Interviewer: What is the target, and where is the site?

Designer: It is a polymerase beta nucleotidyltransferase domain-containing protein from unclassified Desulfobacteraceae, possibly just one domain. The site covers a helix and nearby loop and strand residues. Every structure and binding change here is a computed prediction, with nothing measured.

Interviewer: The target sequence is: MNISPEKMAAYRRTAHQKWLQTRVEQDKLRENALRVAQHASVLLKETYNAKRVILFGSLARNGIFDWRSDIDLAVEGLDEKKYYRVLADLSYLDISLDIDLVMMEDAPPALLKNILDEGQTL

The starting 67-residue minibinder is: MTREEFYELAQEIIAKFAELIEEAFESGDEEKAHELKGKFDVFLELRQSNEEEFNRAVDYFADDLFN

Modelled complex:
Amino acid sequence: MNISPEKMAAYRRTAHQKWLQTRVEQDKLRENALRVAQHASVLLKETYNAKRVILFGSLARNGIFDWRSDIDLAVEGLDEKKYYRVLADLSYLDISLDIDLVMMEDAPPALLKNILDEGQTL
Amino acid sequence: MTREEFYELAQEIIAKFAELIEEAFESGDEEKAHELKGKFDVFLELRQSNEEEFNRAVDYFADDLFN
Repeated sequence: MNISPEKMAAYRRTAHQKWLQTRVEQDKLRENALRVAQHASVLLKETYNAKRVILFGSLARNGIFDWRSDIDLAVEGLDEKKYYRVLADLSYLDISLDIDLVMMEDAPPALLKNILDEGQTL
Repeated sequence: MTREEFYELAQEIIAKFAELIEEAFESGDEEKAHELKGKFDVFLELRQSNEEEFNRAVDYFADDLFN
């Protein structure tokens, strides 16, 4: 039994429509994540006197961003004694998003290079 | 518990870890601070796991911190 050309074309149209809907959903998640990252930058700079906040990872690279994705932030000049308090404050910005925070002073050289090369200063 | 209730409890766990770690630093109990940091880092890693593992981690750490 062979699949007709008409059935194959219908399968391709359905797959394309599903791909488009997935793309729209990912774009909405990305837009919200960018908003949250900006709020996190303000909190880090204004409340915790951080010197610089850099967005990196998939969100900065325009990569795939879905419900499992983190917001990857690098921070310079954060008092390390406040790091865990900052994580708690950041968790309240959006319950559905995880923020992964790296102190640039503690980043391994390879990671620091990636942050500086591909990151977006917020 | 519902998905939303697990997320809310997870936020309480994060806040509690942050509180305990800060208190340990302020009291000069560096051994306690180090122990709490290790537990918190494990919880944060498990938070990004599948839903079943996430829910078990939430239950375990809630029991550990609040009982």

Should Ile14 to Lys, Glu22 to Asp and Asp63 to Asn in the binder go into affinity maturation?

Designer: Yes; predicted binding rises greatly, making this the running best. On the binder's first helix, Ile14 lay against target Ala88. In a shifted pose, Lys14 forms a salt bridge with target Asp98 and a hydrogen bond to the Ile99 backbone. Asp22 keeps the bridge to target Arg85, drops Lys82 and meets Tyr84. Position 63 makes no steady contact. The new charge pair may help, but it isn't isolated.

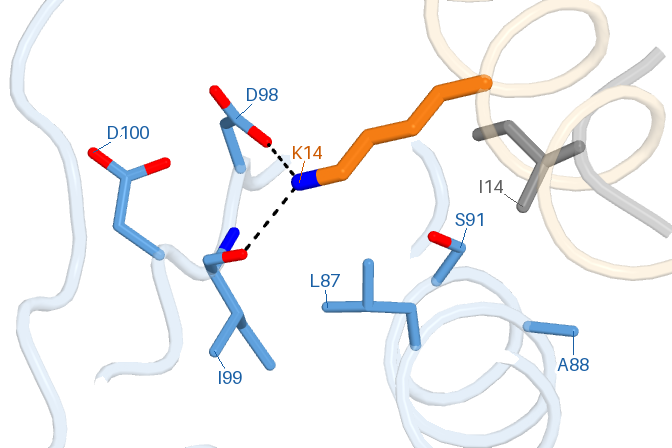
Ile14 to Lys near target Ala88, Asp98 and Ile99, with the old side chain gray, the new orange and target residues blue. Here and below, any dashes link polar atoms that lie close in one sampled model; the text follows the consensus of the predictions, so the two can differ.

Interviewer: What's the effect of Glu12 to Arg, Ala18 to Lys and Arg47 to Asp?

Designer: Negative, strongly, with no reliable pose predicted. Ala18 sat against target Leu87 and Ala88, where lysine may not fit, and Glu12 touched Ile95. Arg47, on the second helix, paired with target Asp98, which could repel an aspartate.

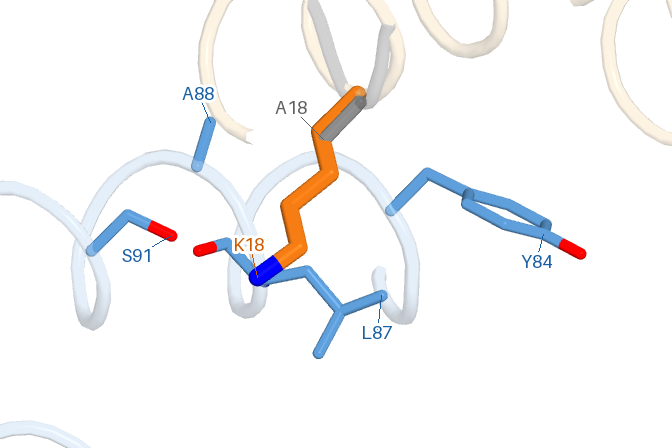
Ala18 to Lys, laid onto the earlier pose, near target Leu87 and Ala88.

Interviewer: Tell me plainly whether Arg3 to Lys with Asp22 to Glu helps or harms.

Designer: It harms predicted binding badly, leaving the pose uncertain. Arg3 rested on target Trp67, and Asp22 paired with Arg85. Both replacements preserve charge, so the size of the loss is unexplained.

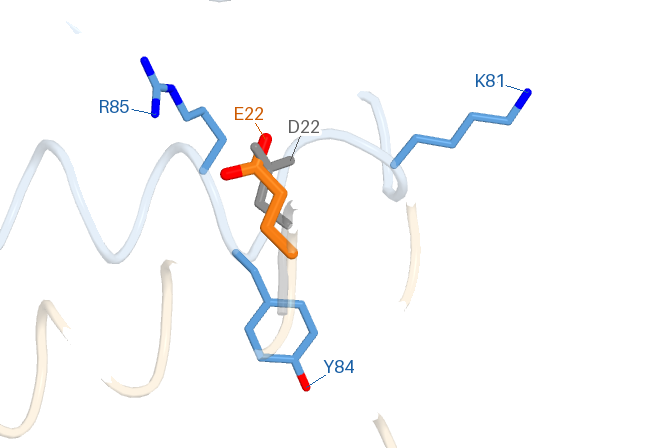
Asp22 to Glu near target Tyr84 and Arg85.

Interviewer: How do Tyr7 to Lys, Asp22 to Glu and Phe40 to Tyr affect the bound state?

Designer: It is predicted to be greatly destabilised. Lys7 trades ring contact with target Trp67 for hydrogen bonds to the Trp67 and Ser96 backbones. Glu22 keeps Arg85 but loses Tyr84. Phe40 nestled against target Tyr84 and Leu87, whereas Tyr40 only grazes Leu87. Lost hydrophobic contact may outweigh the new bonds.

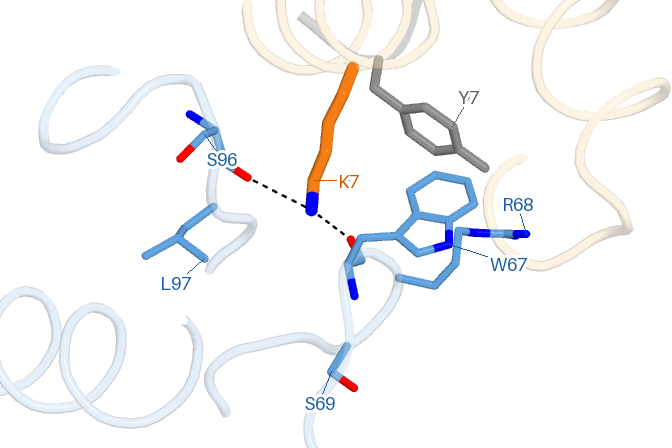
Tyr7 to Lys near target Trp67 and Ser96.

Interviewer: Statement: Gln11 to Leu, Glu12 to Arg and Ala15 to Val would impair recognition. True?

Designer: Not true; predicted recognition stays about steady, and the running best stands. Leu11 gives up a hydrogen bond to the target's Leu97 backbone but lies along Ser96, Leu97 and Asp98. Arg12 loses Ile95, while Val15 adds Ser91 to its Tyr92 contact. The gains and losses may cancel.

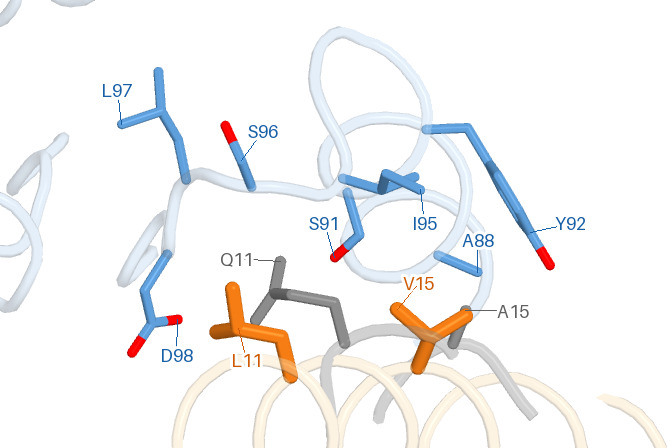
Gln11 to Leu and Ala15 to Val near target Ser91, Tyr92 and Leu97.

Interviewer: Do Lys14 to Ile, Ala15 to Asn and Asp22 to Glu make the binder stickier?

Designer: No, it is predicted to be far less sticky. Positions 14 and 22 revert, and the shifted pose resembles the start. Ile14 returns to target Ala88, giving up Asp98 and Ile99, and Glu22 regains Lys82. Asn15 only brushes Tyr92, where alanine sat snugly. Glu22 keeps appearing in poor variants, though never alone.

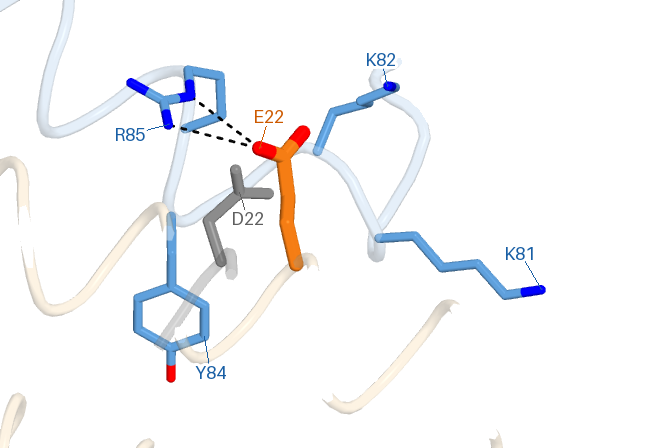
Asp22 to Glu near target Lys82 and Arg85.

Interviewer: Should Tyr7 to Lys, Ala15 to Ser and Asn50 to Pro go forward?

Designer: No; predicted binding falls sharply. Lys7 leaves target Trp67 and merely skims Ile95 and Ser96. Ser15 keeps Tyr92, and Pro50, in a loop, comes just within reach of target Arg68. Charged lysine may be a poor substitute for a hydrophobic ring at position 7.

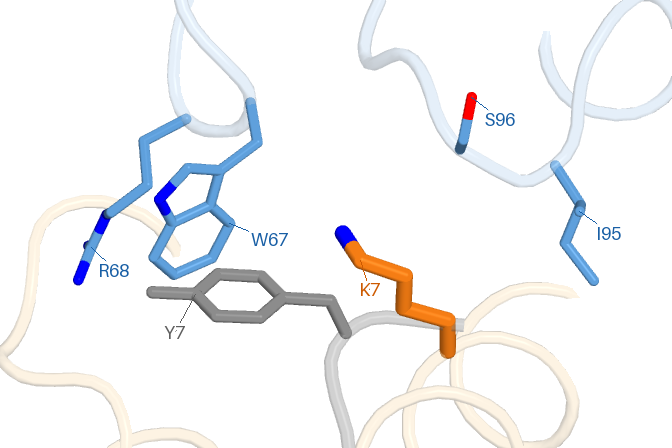
Tyr7 to Lys near target Trp67, Ile95 and Ser96.

Interviewer: What's the effect of Arg3 to Lys, Tyr7 to Met and Phe25 to Gln?

Designer: Positive in the prediction, so this becomes the running best. The pose shifts, and Lys3 hardly reaches target Trp67. Met7 moves from Trp67 to Ile95, a plausible partner for a flexible hydrophobic chain. Phe25 touched target Tyr84; Gln25 instead hydrogen-bonds to the Lys81 backbone. Binder Gln11 gains a bond to the target's Ser91 backbone, while Lys14 loses its bond to Ile99.

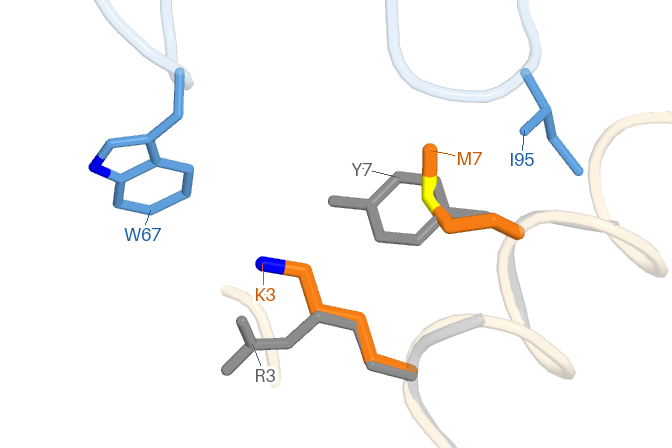
Tyr7 to Met and Arg3 to Lys near target Trp67 and Ile95, with the old binder laid onto the new pose.

Interviewer: Does Phe17 to Leu with Leu46 to Ser help or harm?

Designer: It helps predicted binding, and both carry into the running best. Neither position steadily touches the target before or after, but binder Phe40 gains contact with target Leu87. Perhaps the binder's helices settle differently.

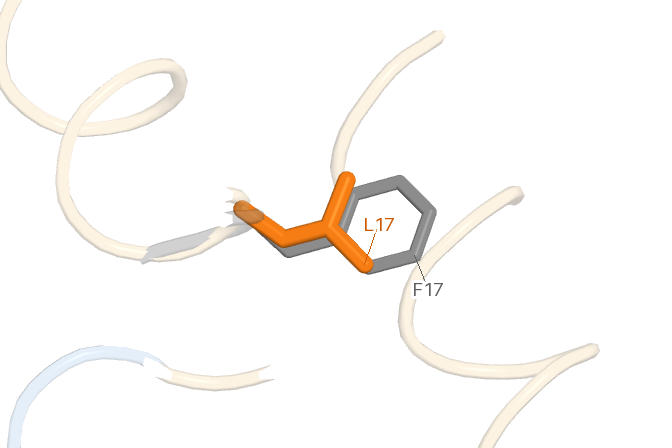
Phe17 to Leu, with no target residue close enough to draw.

Interviewer: How would you characterise the bound state with Glu12 to Leu and Asp59 to Glu?

Designer: Destabilised, according to the prediction. Either side chain at 12 only grazes target Tyr92, and position 59, on the third helix, stays out of the interface. The contacts don't explain the drop.

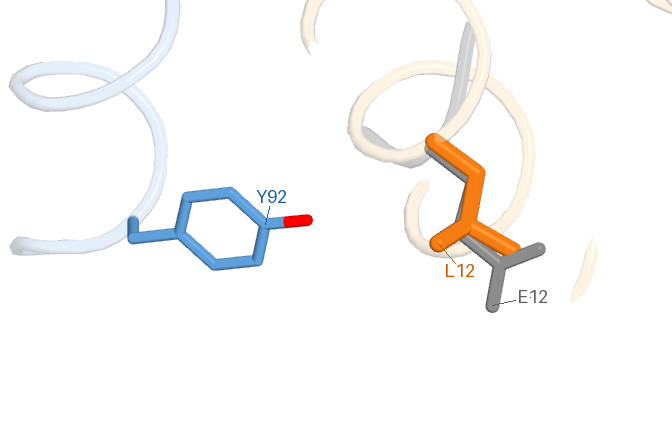
Glu12 to Leu near target Tyr92.

Interviewer: Statement: Glu12 to Leu, Phe43 to His and Asn55 to Glu would impair recognition. True?

Designer: True; predicted recognition suffers severely. Leu12 still just skirts target Tyr92, and positions 43 and 55 make no lasting target contact. A more polar residue at 43 might unsettle the binder's fold, but that is a guess.

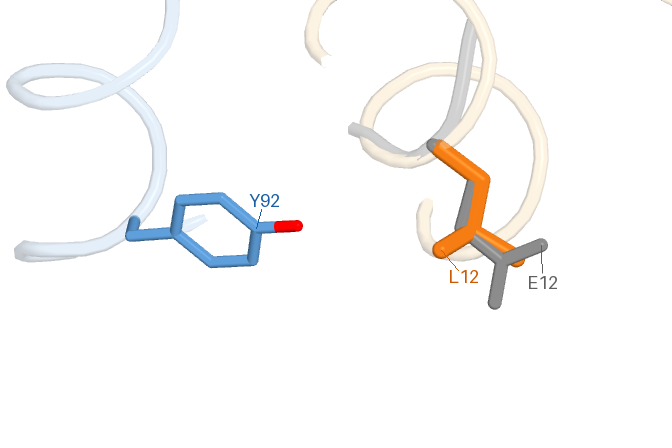
Glu12 to Leu beside target Tyr92.

Interviewer: Do Glu4 to Ile, Phe6 to Leu and Phe40 to Leu make it stickier?

Designer: No, about equally sticky as modelled, so they aren't kept. Ile4 loses a faint touch on target Ile95, and position 6 stays clear. The smaller Leu40 holds Tyr84 but loses Leu87. The pose shifts, bringing binder Lys3 and Met7 onto target Trp67, which may compensate.

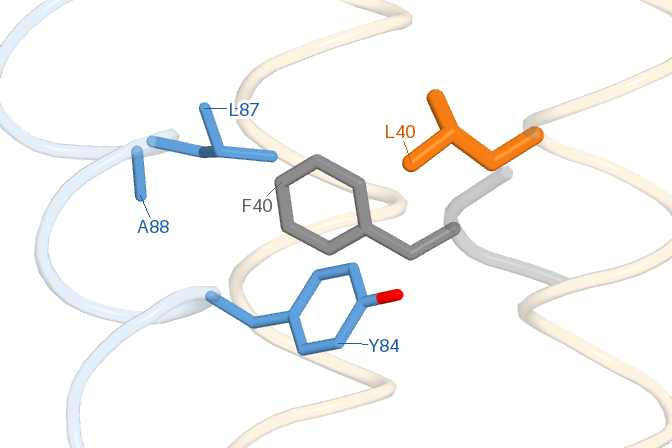
Phe40 to Leu near target Tyr84 and Leu87.

Interviewer: Should Glu12 to Leu, Ser49 to Leu and Asp64 to Met go into maturation?

Designer: No; they are predicted to weaken binding. Leu12 gains nothing against target Tyr92, and positions 49 and 64 remain out of steady contact. The added hydrophobic groups find no partner, though the cause of the loss is unclear.

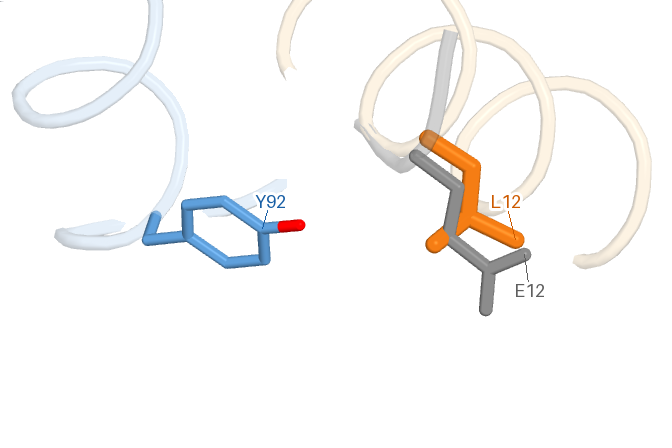
Glu12 to Leu next to target Tyr92.

Interviewer: What's the effect of Gln11 to Val, Lys14 to Arg and Lys37 to Arg?

Designer: Neutral in the prediction, leaving the running best unchanged. Val11 loses glutamine's hydrogen bonds but fits against target Ser91, Tyr92 and Ile95. Arg14 keeps lysine's Ala88 contact and adds a bond to Ser91, possibly offsetting that loss. Arg37 stays against Tyr84.

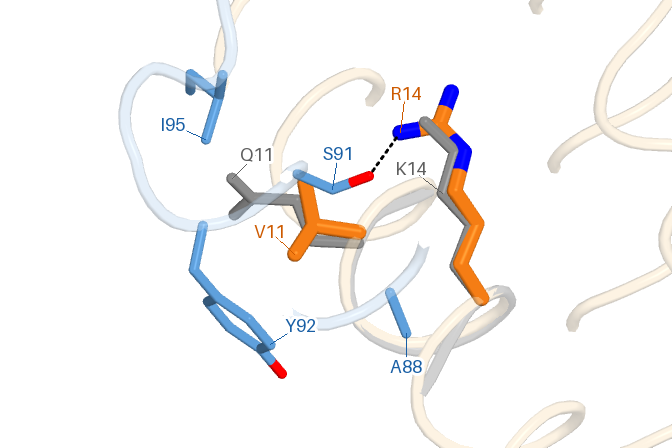
Gln11 to Val and Lys14 to Arg near target Ala88, Ser91 and Tyr92.

Interviewer: Plainly, do Phe40 to Ile, Leu44 to Trp and Arg47 to Asn help or harm?

Designer: They harm predicted binding greatly, and no trustworthy pose emerges. Phe40's ring is gone from target Tyr84 and Leu87, and tryptophan may crowd the spot where Leu44 brushed Leu87. Neutral Asn47 cannot form the salt bridge to Asp98.

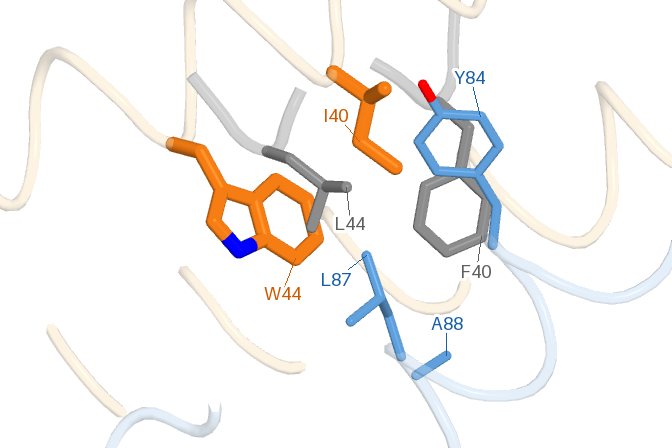
Phe40 to Ile and Leu44 to Trp near target Tyr84 and Leu87.

Interviewer: What happens to the bound state with Glu12 to Asp, Ile21 to Gln and Arg47 to Gln?

Designer: It is heavily destabilised in the model, with no dependable pose. Glu12 was marginal at target Tyr92, but Ile21 gave Tyr84 a hydrophobic partner and Arg47 balanced Asp98's charge. Glutamine probably fills neither role.

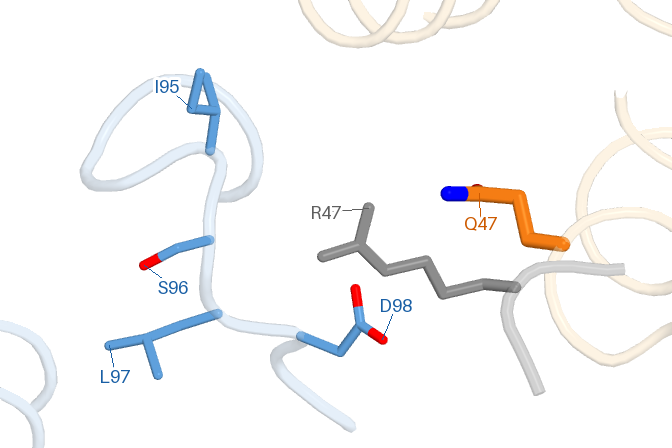
Arg47 to Gln near target Asp98.

Interviewer: Statement: Glu12 to Leu with Glu26 to Lys would impair recognition. True?

Designer: True; a large loss is predicted. Leu12 again only brushes target Tyr92, and position 26 has no steady partner. Binder Glu8 loses target Ile95 while Met7 gains Ser96. Reduced negative charge may matter, but these contacts explain little.

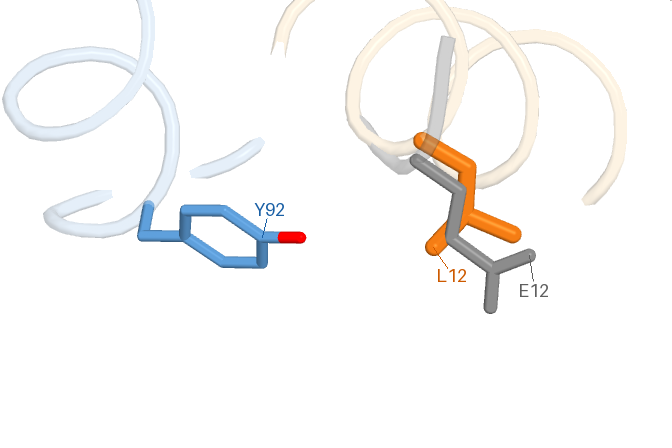
Glu12 to Leu close to target Tyr92.

Interviewer: Which design is best overall?

Designer: The variant that added Leu17 and Ser46, which also carries Lys3, Met7, Lys14, Asp22, Gln25 and Asn63. It is predicted to bind far better than the start, with a confidently modelled interface.

Its sequence is: MTKEEFMELAQEIKAKLAELIDEAQESGDEEKAHELKGKFDVFLESRQSNEEEFNRAVDYFANDLFN

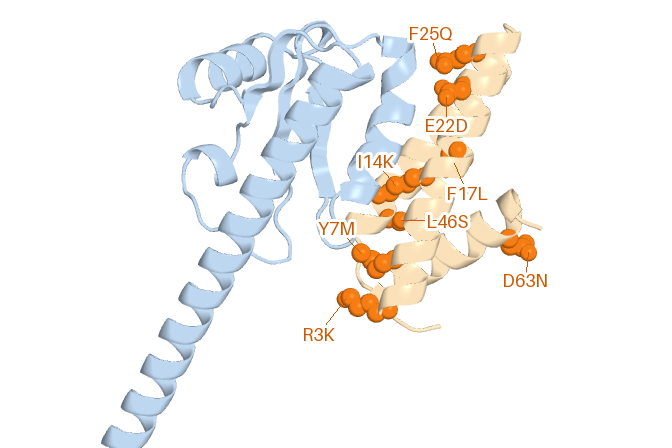
The final complex, with the target pale blue, the binder pale orange and side chains differing from the start as orange spheres.

Interviewer: What does this target want from a binder?

Designer: The predictions favor hydrophobic Ile21 and Phe40 around target Tyr84, with Lys37 alongside and Asp41 hydrogen-bonding to it. They favor Arg47 opposite target Asp98 and Asp22 opposite Arg85. Along the first helix, Met7 suits target Ile95, Gln25 supplies a bond to the Lys81 backbone, and small Ala18 sits against Arg85. Lys14 ends up beside target Ala88, so its early salt bridge appears dispensable. Position 11, facing Ser91 and Tyr92, tolerates glutamine or a hydrophobic residue.

They disfavor replacing Arg47, which always came with an uncertain pose, and introducing Lys7, Leu12 or Glu22. Each came with other replacements, so these warnings rest on recurring patterns rather than isolated effects.